Client: The target is a STAS domain-containing protein from Geobacteraceae: MGKKVFVNKANITLEGPLTVERAKELHLLLVERLDGMPEQAGGAAIDLCRVDDIDACGCQLLALFLENLKRRGAAPMLTAAPAAVRERIVTLGFGELLALQPEP

The starting nanobody, numbered sequentially, is: QVQLVESGGGLVQAGGSLRLSCAASGSISNIYVMGWYRQAPGKQREVVATSTLGSSPNYADSVKGRFTISRDNDKNTVDLQMNNLKPEDTADYYCRAFVKSRRRGVDSYWGQGTQVTVSS

This is the structural model for those sequences.
């Protein structure tokens, strides 16, 4: 359980592994974040700098979360993914679904 | 630092069509989402459609199949083709652009809006 979610206006920080072993915990956390989100949220940066692993389950959970943010009018963006995590997302085939953006 | 200018609003009969256009200028290289929002009198502003670089467009359920968003990255424009318009589509329509910020966050900018009125 080495993860935290930091709430700042449109910024969400995820930590630790985003993998099937944590699927229930991650799901509940993301649902809680959606329930607490302002109705007219603006941009929503999801900071992955402290994420150390991801698998297809983690990608699917993130995809669902991003879809729900978009339905609320937010513009979600995954940010600061470590190189290994970014590469894994692309290798698993989730780059387009997660709208993985080039680093600035 | 991003300026957005909308055009194309007006009065149209129910069942008709309109095309809205939004042009972005300024510091446009960091724009990752452009989209259309609307606000009817007395209601909260709501998302209509958005275009995210590298992804399929997103639409509000109430406009799916009737509205089409299209984006021209060379001209930095986003258009909204609105077909089969209904009186409930009457609103001020606003263009919005979302920009990556240096703090690993997202900033957004709004246009001034363009009025769409759909009469019975």
């Amino acid at each position: 359980m080495g993860k935290k979610v930091f709430v700042n206006k449109a910024n969400i920080t995820l930590e630790g592994p985003l993998t099937v072993e944590r699927a229930k915990e991650l799901h509940l956390l993301l649902v809680e974040r959606l329930d607490g989100m302002p109705e007219q949220a603006g941009g929503a940066a999801i900071d992955l700098c402290r994420v150390d692993d991801i698998d297809a389950c983690g990608c699917q959970l993130l995809a669902l979360f991003l879809e729900n943010l978009k339905r609320r009018g937010a513009a979600p963006m995954l940010t600061a993914a470590p190189a290994a995590v970014r590469e894994r997302i692309v290798t698993l085939g989730f780059g387009e679904l997660l709208a993985l953006q080039p680093e600035p | 630092q991003v300026q957005l200018v909308e055009s194309g609003g007006g009065l149209v009969q129910a069942g008709g069509s309109l095309r809205l256009s939004c042009a972005a200028s300024g510091s446009i290289s960091n724009i990752y989402v452009m989209g259309w929002y609307r606000q009817a009198p007395g209601k909260q502003r709501e998302v209509v459609a958005t275009s995210t670089l590298g992804s399929s467009p997103n639409y509000a359920d109430s406009v799916k199949g009737r509205f089409t968003i299209s984006r021209d990255n060379d001209k930095n424009t986003v258009d909204l083709q609105m077909n089969n318009l209904k009186p409930e589509d009457t609103a001020d329509y606003y263009c919005r652009a979302f920009v990556k910020s240096r703090r690993r966050g997202v900033d957004s900018y709004w246009g001034q809006g363009t009025q769409v009125t759909v009469s019975s």

Consultant: All structures and binding effects here are computed predictions, not experimental measurements.

Client: The first candidate changes the binder's tyrosine 32 to phenylalanine, glycine 54 to asparagine and serine 55 to aspartate. What happens?

Consultant: Tyr32 lies against target Ala75, Pro76 and Met77, hydrogen-bonding to Ala75's backbone. Gly54 grazes target Glu96, whose backbone bonds with Ser55. Predicted affinity is much lower, with no reliable binding arrangement. No single replacement can be blamed.

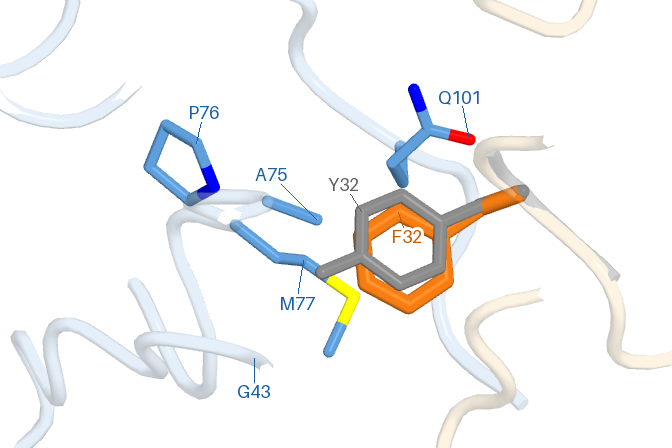
Tyrosine 32 to phenylalanine, overlaid on the earlier pose near Ala75 and Met77, with the old side chain gray, the new orange and target residues blue. Only one of the repeated predictions is pictured each time, with dashes for its possible hydrogen bonds; the description keeps to bonds found in a majority of the models.

Client: What about glycine 54 to leucine alone, at that light CDR2 contact with Glu96?

Consultant: It is predicted to bind far worse, and its placement is uncertain. The loop may need glycine's small size or unusual backbone freedom.

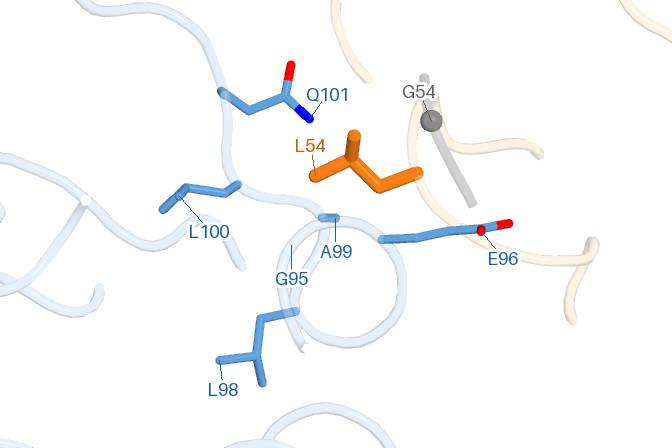
Glycine 54 to leucine, overlaid on the earlier pose near Glu96 and Ala99.

Client: Binder Asn58 rests against target Lys70. How does asparagine 58 to leucine fare?

Consultant: Predicted affinity is lower. No dependable pose emerges, so contacts cannot explain why; perhaps a branched aliphatic group fits this charged surface poorly.

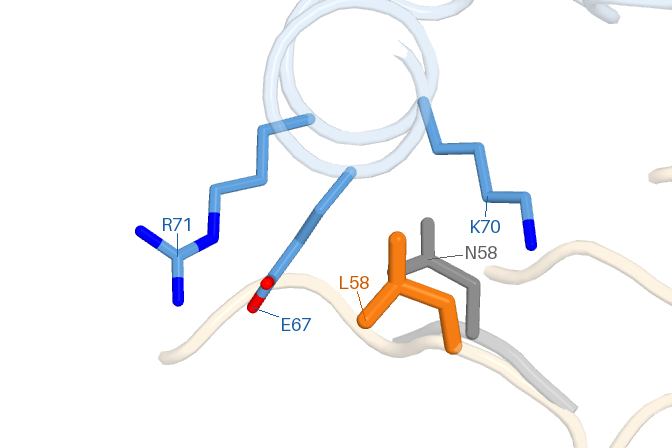
Asparagine 58 to leucine, overlaid on the earlier pose beside Glu67, Lys70 and Arg71.

Client: Suppose we combine glycine 54 to glutamate, serine 55 to arginine and phenylalanine 98 to leucine.

Consultant: Gly54 and Ser55 meet target Glu96, while Phe98 in CDR3 covers target Gly42, Gly43 and Ala75. The combination is predicted to be strongly deleterious, leaving no trustworthy pose. Losing Gly54 might suffice, but the effects are inseparable.

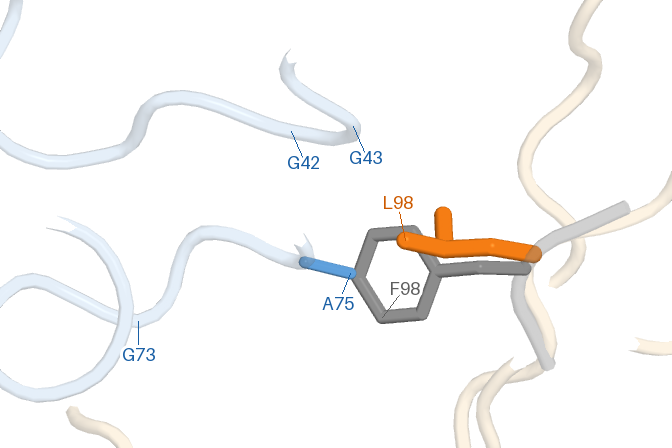
Phenylalanine 98 to leucine, overlaid on the earlier pose near Gly42, Gly43 and Ala75.

Client: In CDR3, Arg104 forms a salt bridge with target Asp47 and touches Ala80. And arginine 104 to tyrosine?

Consultant: That is predicted to diminish binding, and the pose becomes unreliable. Tyrosine cannot make the salt bridge, but its rigid bulk could equally be responsible.

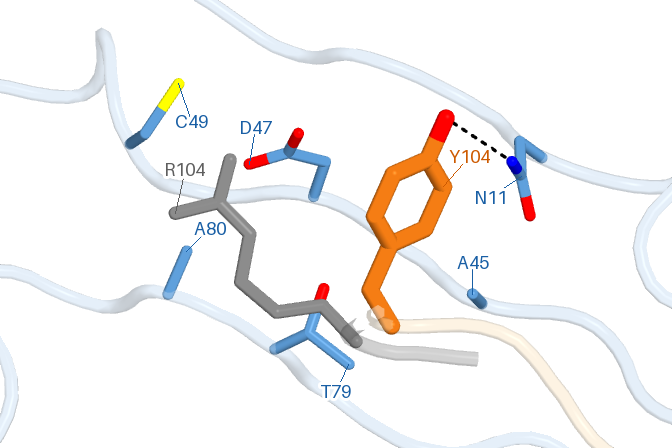
Arginine 104 to tyrosine near Asp47 and Ala80.

Client: What does glycine 54 to tyrosine do, where the glycine skims Glu96?

Consultant: Predicted affinity is far lower, without a convincing pose. Both aliphatic and aromatic replacements now suggest that this position cannot accommodate bulk.

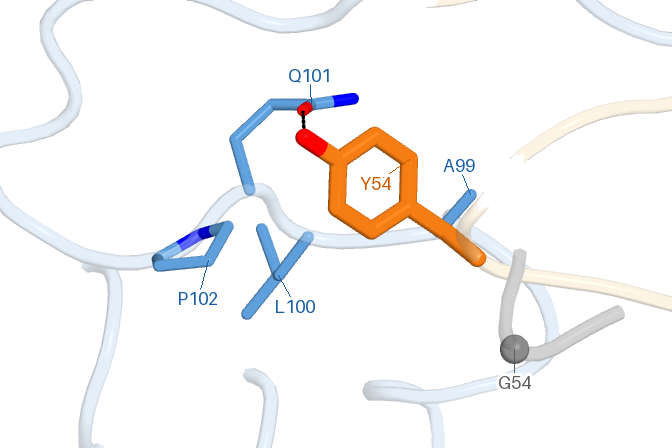
Glycine 54 to tyrosine near Ala99 and Gln101.

Client: Val33 in CDR1 sits against target Ala75. How about valine 33 to alanine?

Consultant: This candidate is predicted to bind better and becomes the incumbent. Ala33 hardly reaches Ala75, while binder Arg104 gains packing against Asp47. Trimming the branched side chain may let the surfaces settle together more comfortably.

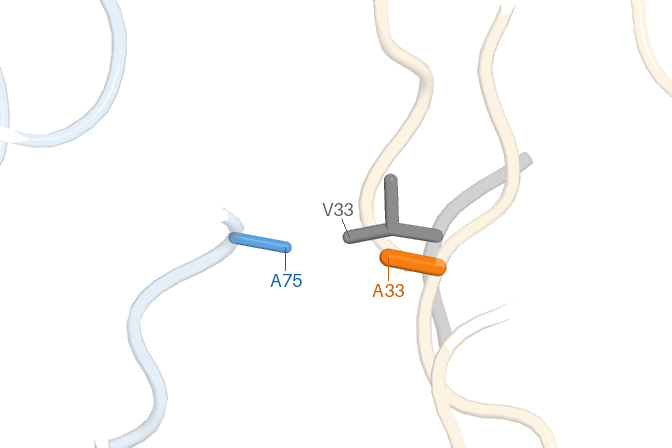
Valine 33 to alanine beside Ala75.

Client: In that incumbent, Ser55 bonds to Glu96's backbone and touches target Ala99. What follows from serine 55 to glycine?

Consultant: The replacement is predicted to be neutral, so serine stays. Gly55 only brushes both residues, suggesting that the hydrogen bond adds little overall.

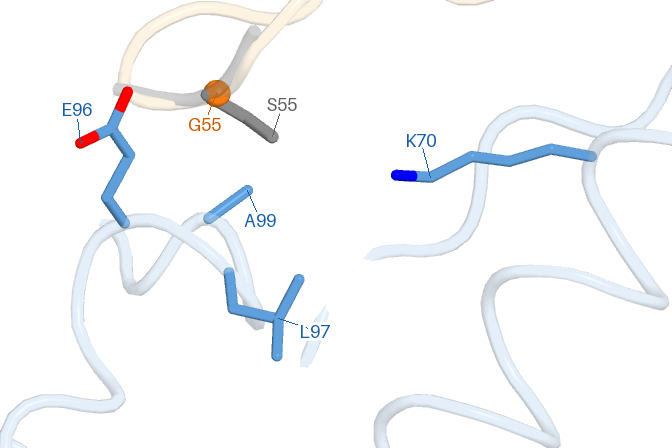
Serine 55 to glycine near Glu96 and Ala99.

Client: Consider phenylalanine 98 to tyrosine, on the ring covering Gly42, Gly43 and Ala75.

Consultant: It is predicted to diminish binding sharply. Yet Tyr98 keeps those contacts, reaches target Ala74 and hydrogen-bonds to the backbone of target Gly73. The contacts do not explain the loss, though burying the extra hydroxyl in tight quarters may be costly.

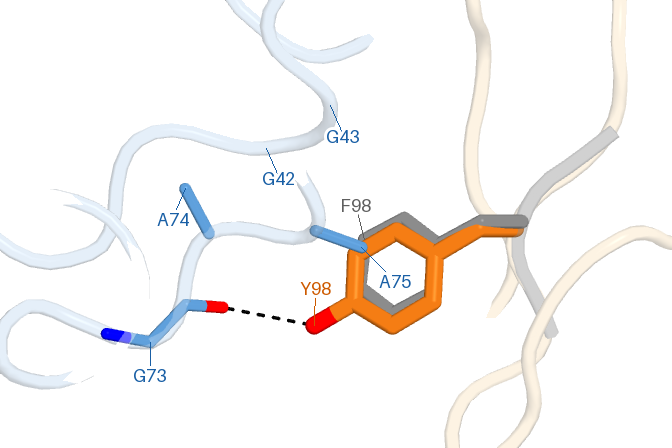
Phenylalanine 98 to tyrosine near Gly42, Gly43, Gly73 and Ala75.

Client: Tyr32 bonds to Ala75's backbone and lies against Ala75 and Met77. What of tyrosine 32 to tryptophan?

Consultant: That candidate is predicted to bind worse. Trp32 touches Ala75, Pro76 and Met77 but lacks the hydrogen bond, and binder Ser55 loses its hold on Glu96 and Ala99. The larger ring may nudge the neighbouring loop away.

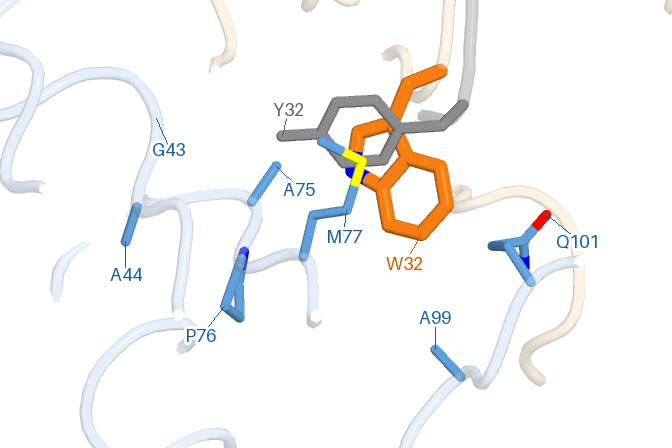
Tyrosine 32 to tryptophan near Ala75, Pro76 and Met77.

Client: And asparagine 58 to phenylalanine, where the asparagine leans on Lys70?

Consultant: This is predicted to boost binding, and joins Ala33 in the new incumbent. Phe58 spreads across Glu67, Lys70 and Arg71 on a target helix. A flat ring can cover the hydrocarbon stems of these charged side chains and may attract their positive ends, which could explain the contrast with leucine. Elsewhere, binder Gln112 picks up target Met1, and binder Lys64 approaches the similarly charged Arg71.

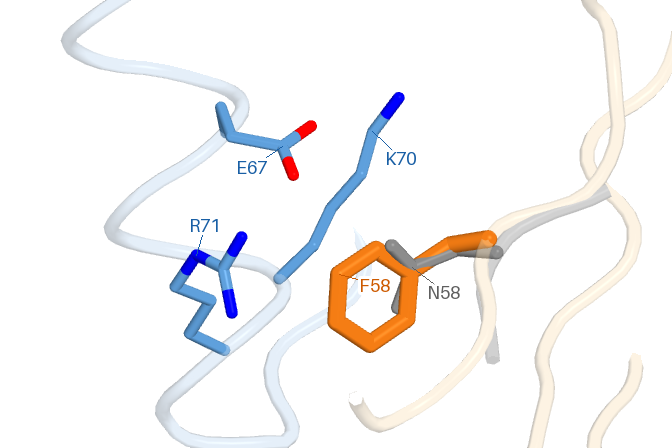
Asparagine 58 to phenylalanine beside Glu67, Lys70 and Arg71.

Client: How does phenylalanine 98 to histidine compare, over Gly42, Gly43 and Ala75?

Consultant: Predicted affinity is essentially unchanged, and the incumbent stands. His98 lies against Gly42 and Ala75, and both it and binder Ser108 hydrogen-bond to Gly43's backbone. The Lys64 and Gln112 encounters disappear. A compact ring apparently suits this spot even when polar, whereas tyrosine may be too long.

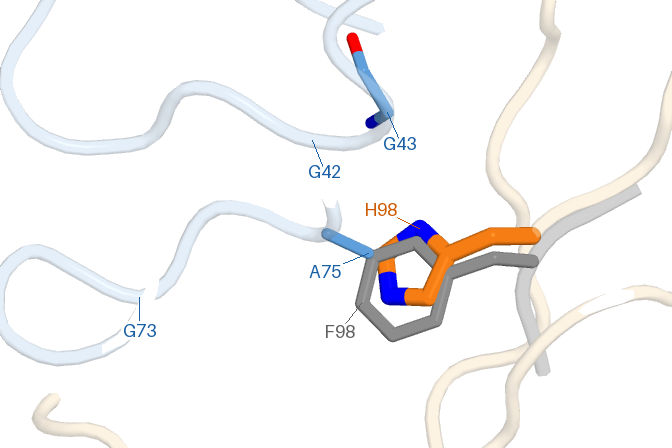
Phenylalanine 98 to histidine near Gly42, Gly43 and Ala75.

Client: Take glycine 54 to leucine, serine 56 to lysine and arginine 96 to asparagine together.

Consultant: Gly54 skims target Glu96 and Ala99, Ser56 hydrogen-bonds to Glu96, and binder Arg96 lightly contacts target Gln40, Ala41, Gly42 and Gly73. The set is predicted to be highly deleterious, with no credible pose. Leu54 had a similar effect alone, so the other replacements cannot be judged.

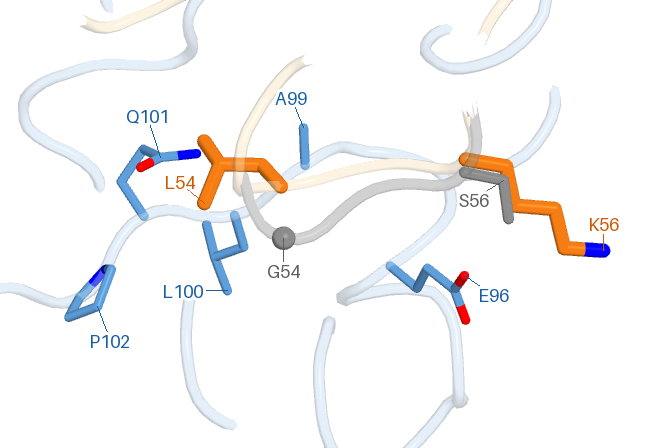
Glycine 54 to leucine and serine 56 to lysine, overlaid on the earlier pose near Glu96 and Ala99.

Client: What about arginine 104 to glycine, at the salt bridge with Asp47?

Consultant: It is predicted to bind about as well, and is not carried forward. Gly104 merely grazes target Ala45, and binder Gln112 leaves Met1. The salt bridge thus seems dispensable, so tyrosine's penalty more likely came from its bulk or shape.

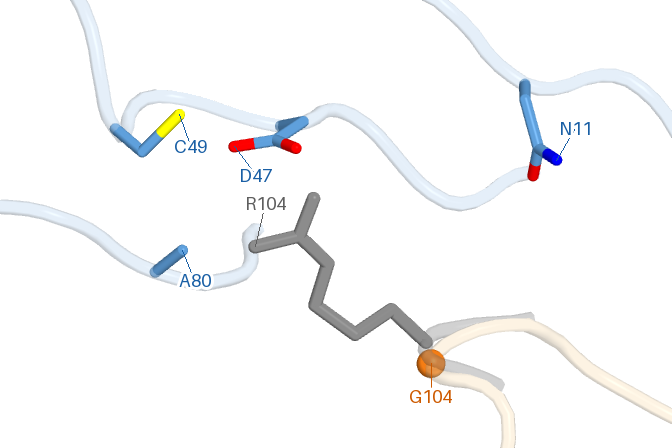
Arginine 104 to glycine near Asp47 and Ala80.

Client: Another candidate has glycine 54 to histidine, phenylalanine 98 to glutamine and tyrosine 109 to glutamine. How does it do?

Consultant: Gly54 brushes Glu96 and Ala99, Phe98 covers Gly42, Gly43 and Ala75, and Tyr109 just reaches target Lys4. Predicted affinity is much lower. The nanobody adopts a different pose, with Gln98 bonding to the backbone of target Asp52 and neither His54 nor Gln109 in lasting contact. This fits the apparent need for Gly54, without isolating it.

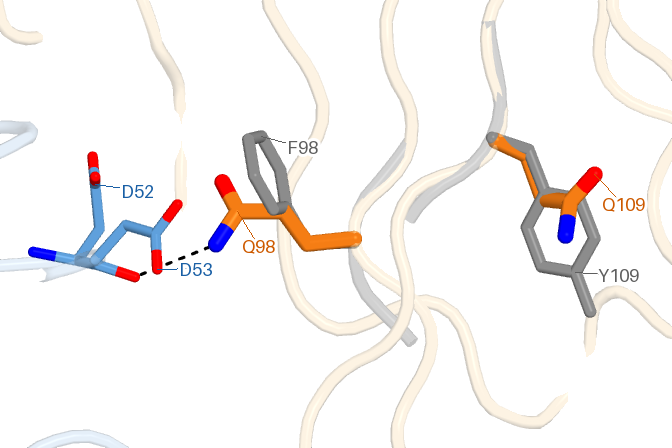
Phenylalanine 98 to glutamine and tyrosine 109 to glutamine, with the old binder overlaid on the new pose and target Asp52 and Asp53 drawn.

Client: Ser108 in CDR3 lightly touches target Val5, Val7 and Gly42. And serine 108 to proline?

Consultant: The change is predicted to be neutral, leaving the incumbent in place. Pro108 rests on Gly42. Binder Tyr32 shifts its backbone partner from Ala75 to Pro76 and gains packing with Pro76 and Gln101, while Phe98 loses Gly43 and Gln112 loses Met1. Gains and losses may simply cancel.

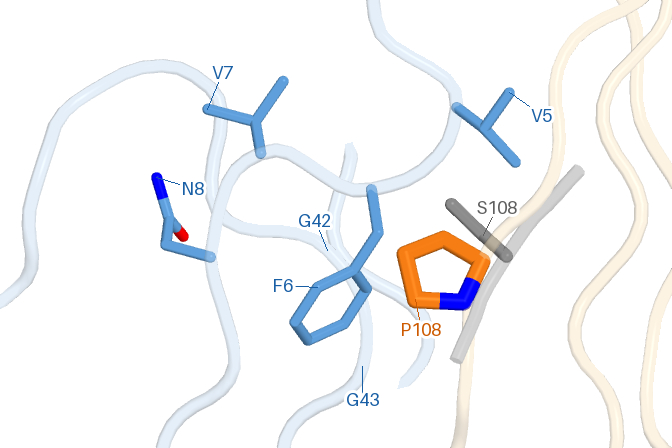
Serine 108 to proline near Val5, Val7 and Gly42.

Client: What happens with valine 106 to threonine, serine 108 to aspartate and tyrosine 109 to phenylalanine?

Consultant: Val106 lies against Gly43, Ser108 skims Val5, Val7 and Gly42, and Tyr109 grazes Lys4. Together the replacements are predicted to be beneficial, and all enter the incumbent. Thr106 touches Gly43 and Ala45 and hydrogen-bonds to Gly43's backbone. Asp108 brushes Gly42 and Gly43, and Phe109 has no persistent contact. Binder Arg104 gains target Thr79, while Gln112 loses Met1. Threonine plausibly helps by adding a hydroxyl to a valine-like shape, but no candidate tests it alone.

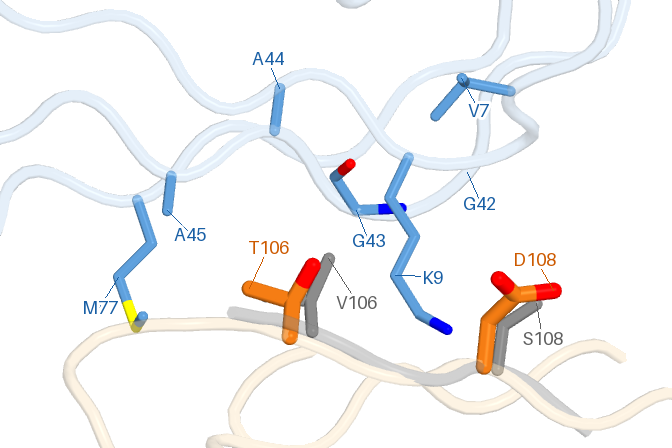
Valine 106 to threonine and serine 108 to aspartate near Gly42, Gly43 and Ala45.

Client: Which design is best overall?

Consultant: That one, carrying Ala33, Phe58, Thr106, Asp108 and Phe109. Its modelled interface is confident, and it is predicted to bind far better than the start: QVQLVESGGGLVQAGGSLRLSCAASGSISNIYAMGWYRQAPGKQREVVATSTLGSSPFYADSVKGRFTISRDNDKNTVDLQMNNLKPEDTADYYCRAFVKSRRRGTDDFWGQGTQVTVSS

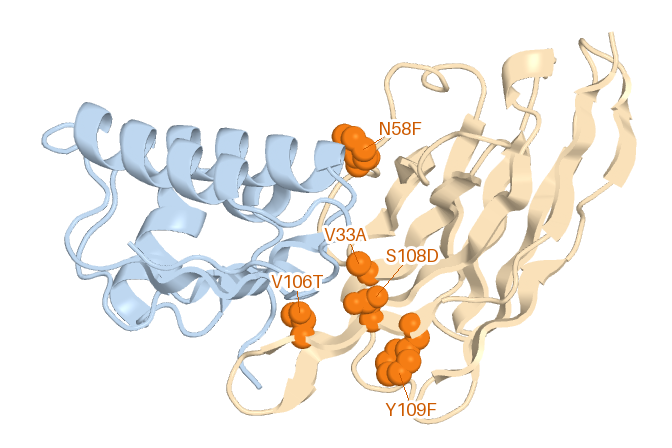
The final complex, with the target pale blue, the binder pale orange and side chains differing from the start as orange spheres.

Client: So what does this target want from a binder?

Consultant: The predictions favor close-fitting rings and hydrogen bonds to exposed backbone. On the binder, that means Tyr32 against target Ala75 and Met77, a small alanine at 33, and phenylalanine or histidine at 98 over target Gly42 and Ala75. Phenylalanine at 58 suits the helical patch of Glu67, Lys70 and Arg71. Thr106 bonding to Gly43 is favored as part of its trio.

In the final model, binder Tyr37 and Arg96 also bond to target Gly73, Ser56 to Glu96, and Asp61 pairs with Arg71, though none is tested alone. Positions 55 and 104 tolerate glycine, and 108 tolerates proline.

Above all, the predictions favor keeping Gly54, since every candidate replacing it fares far worse. They also argue against tryptophan at 32, leucine at 58 and tyrosine at 98 or 104, where fit seems to matter more than added bulk or contacts.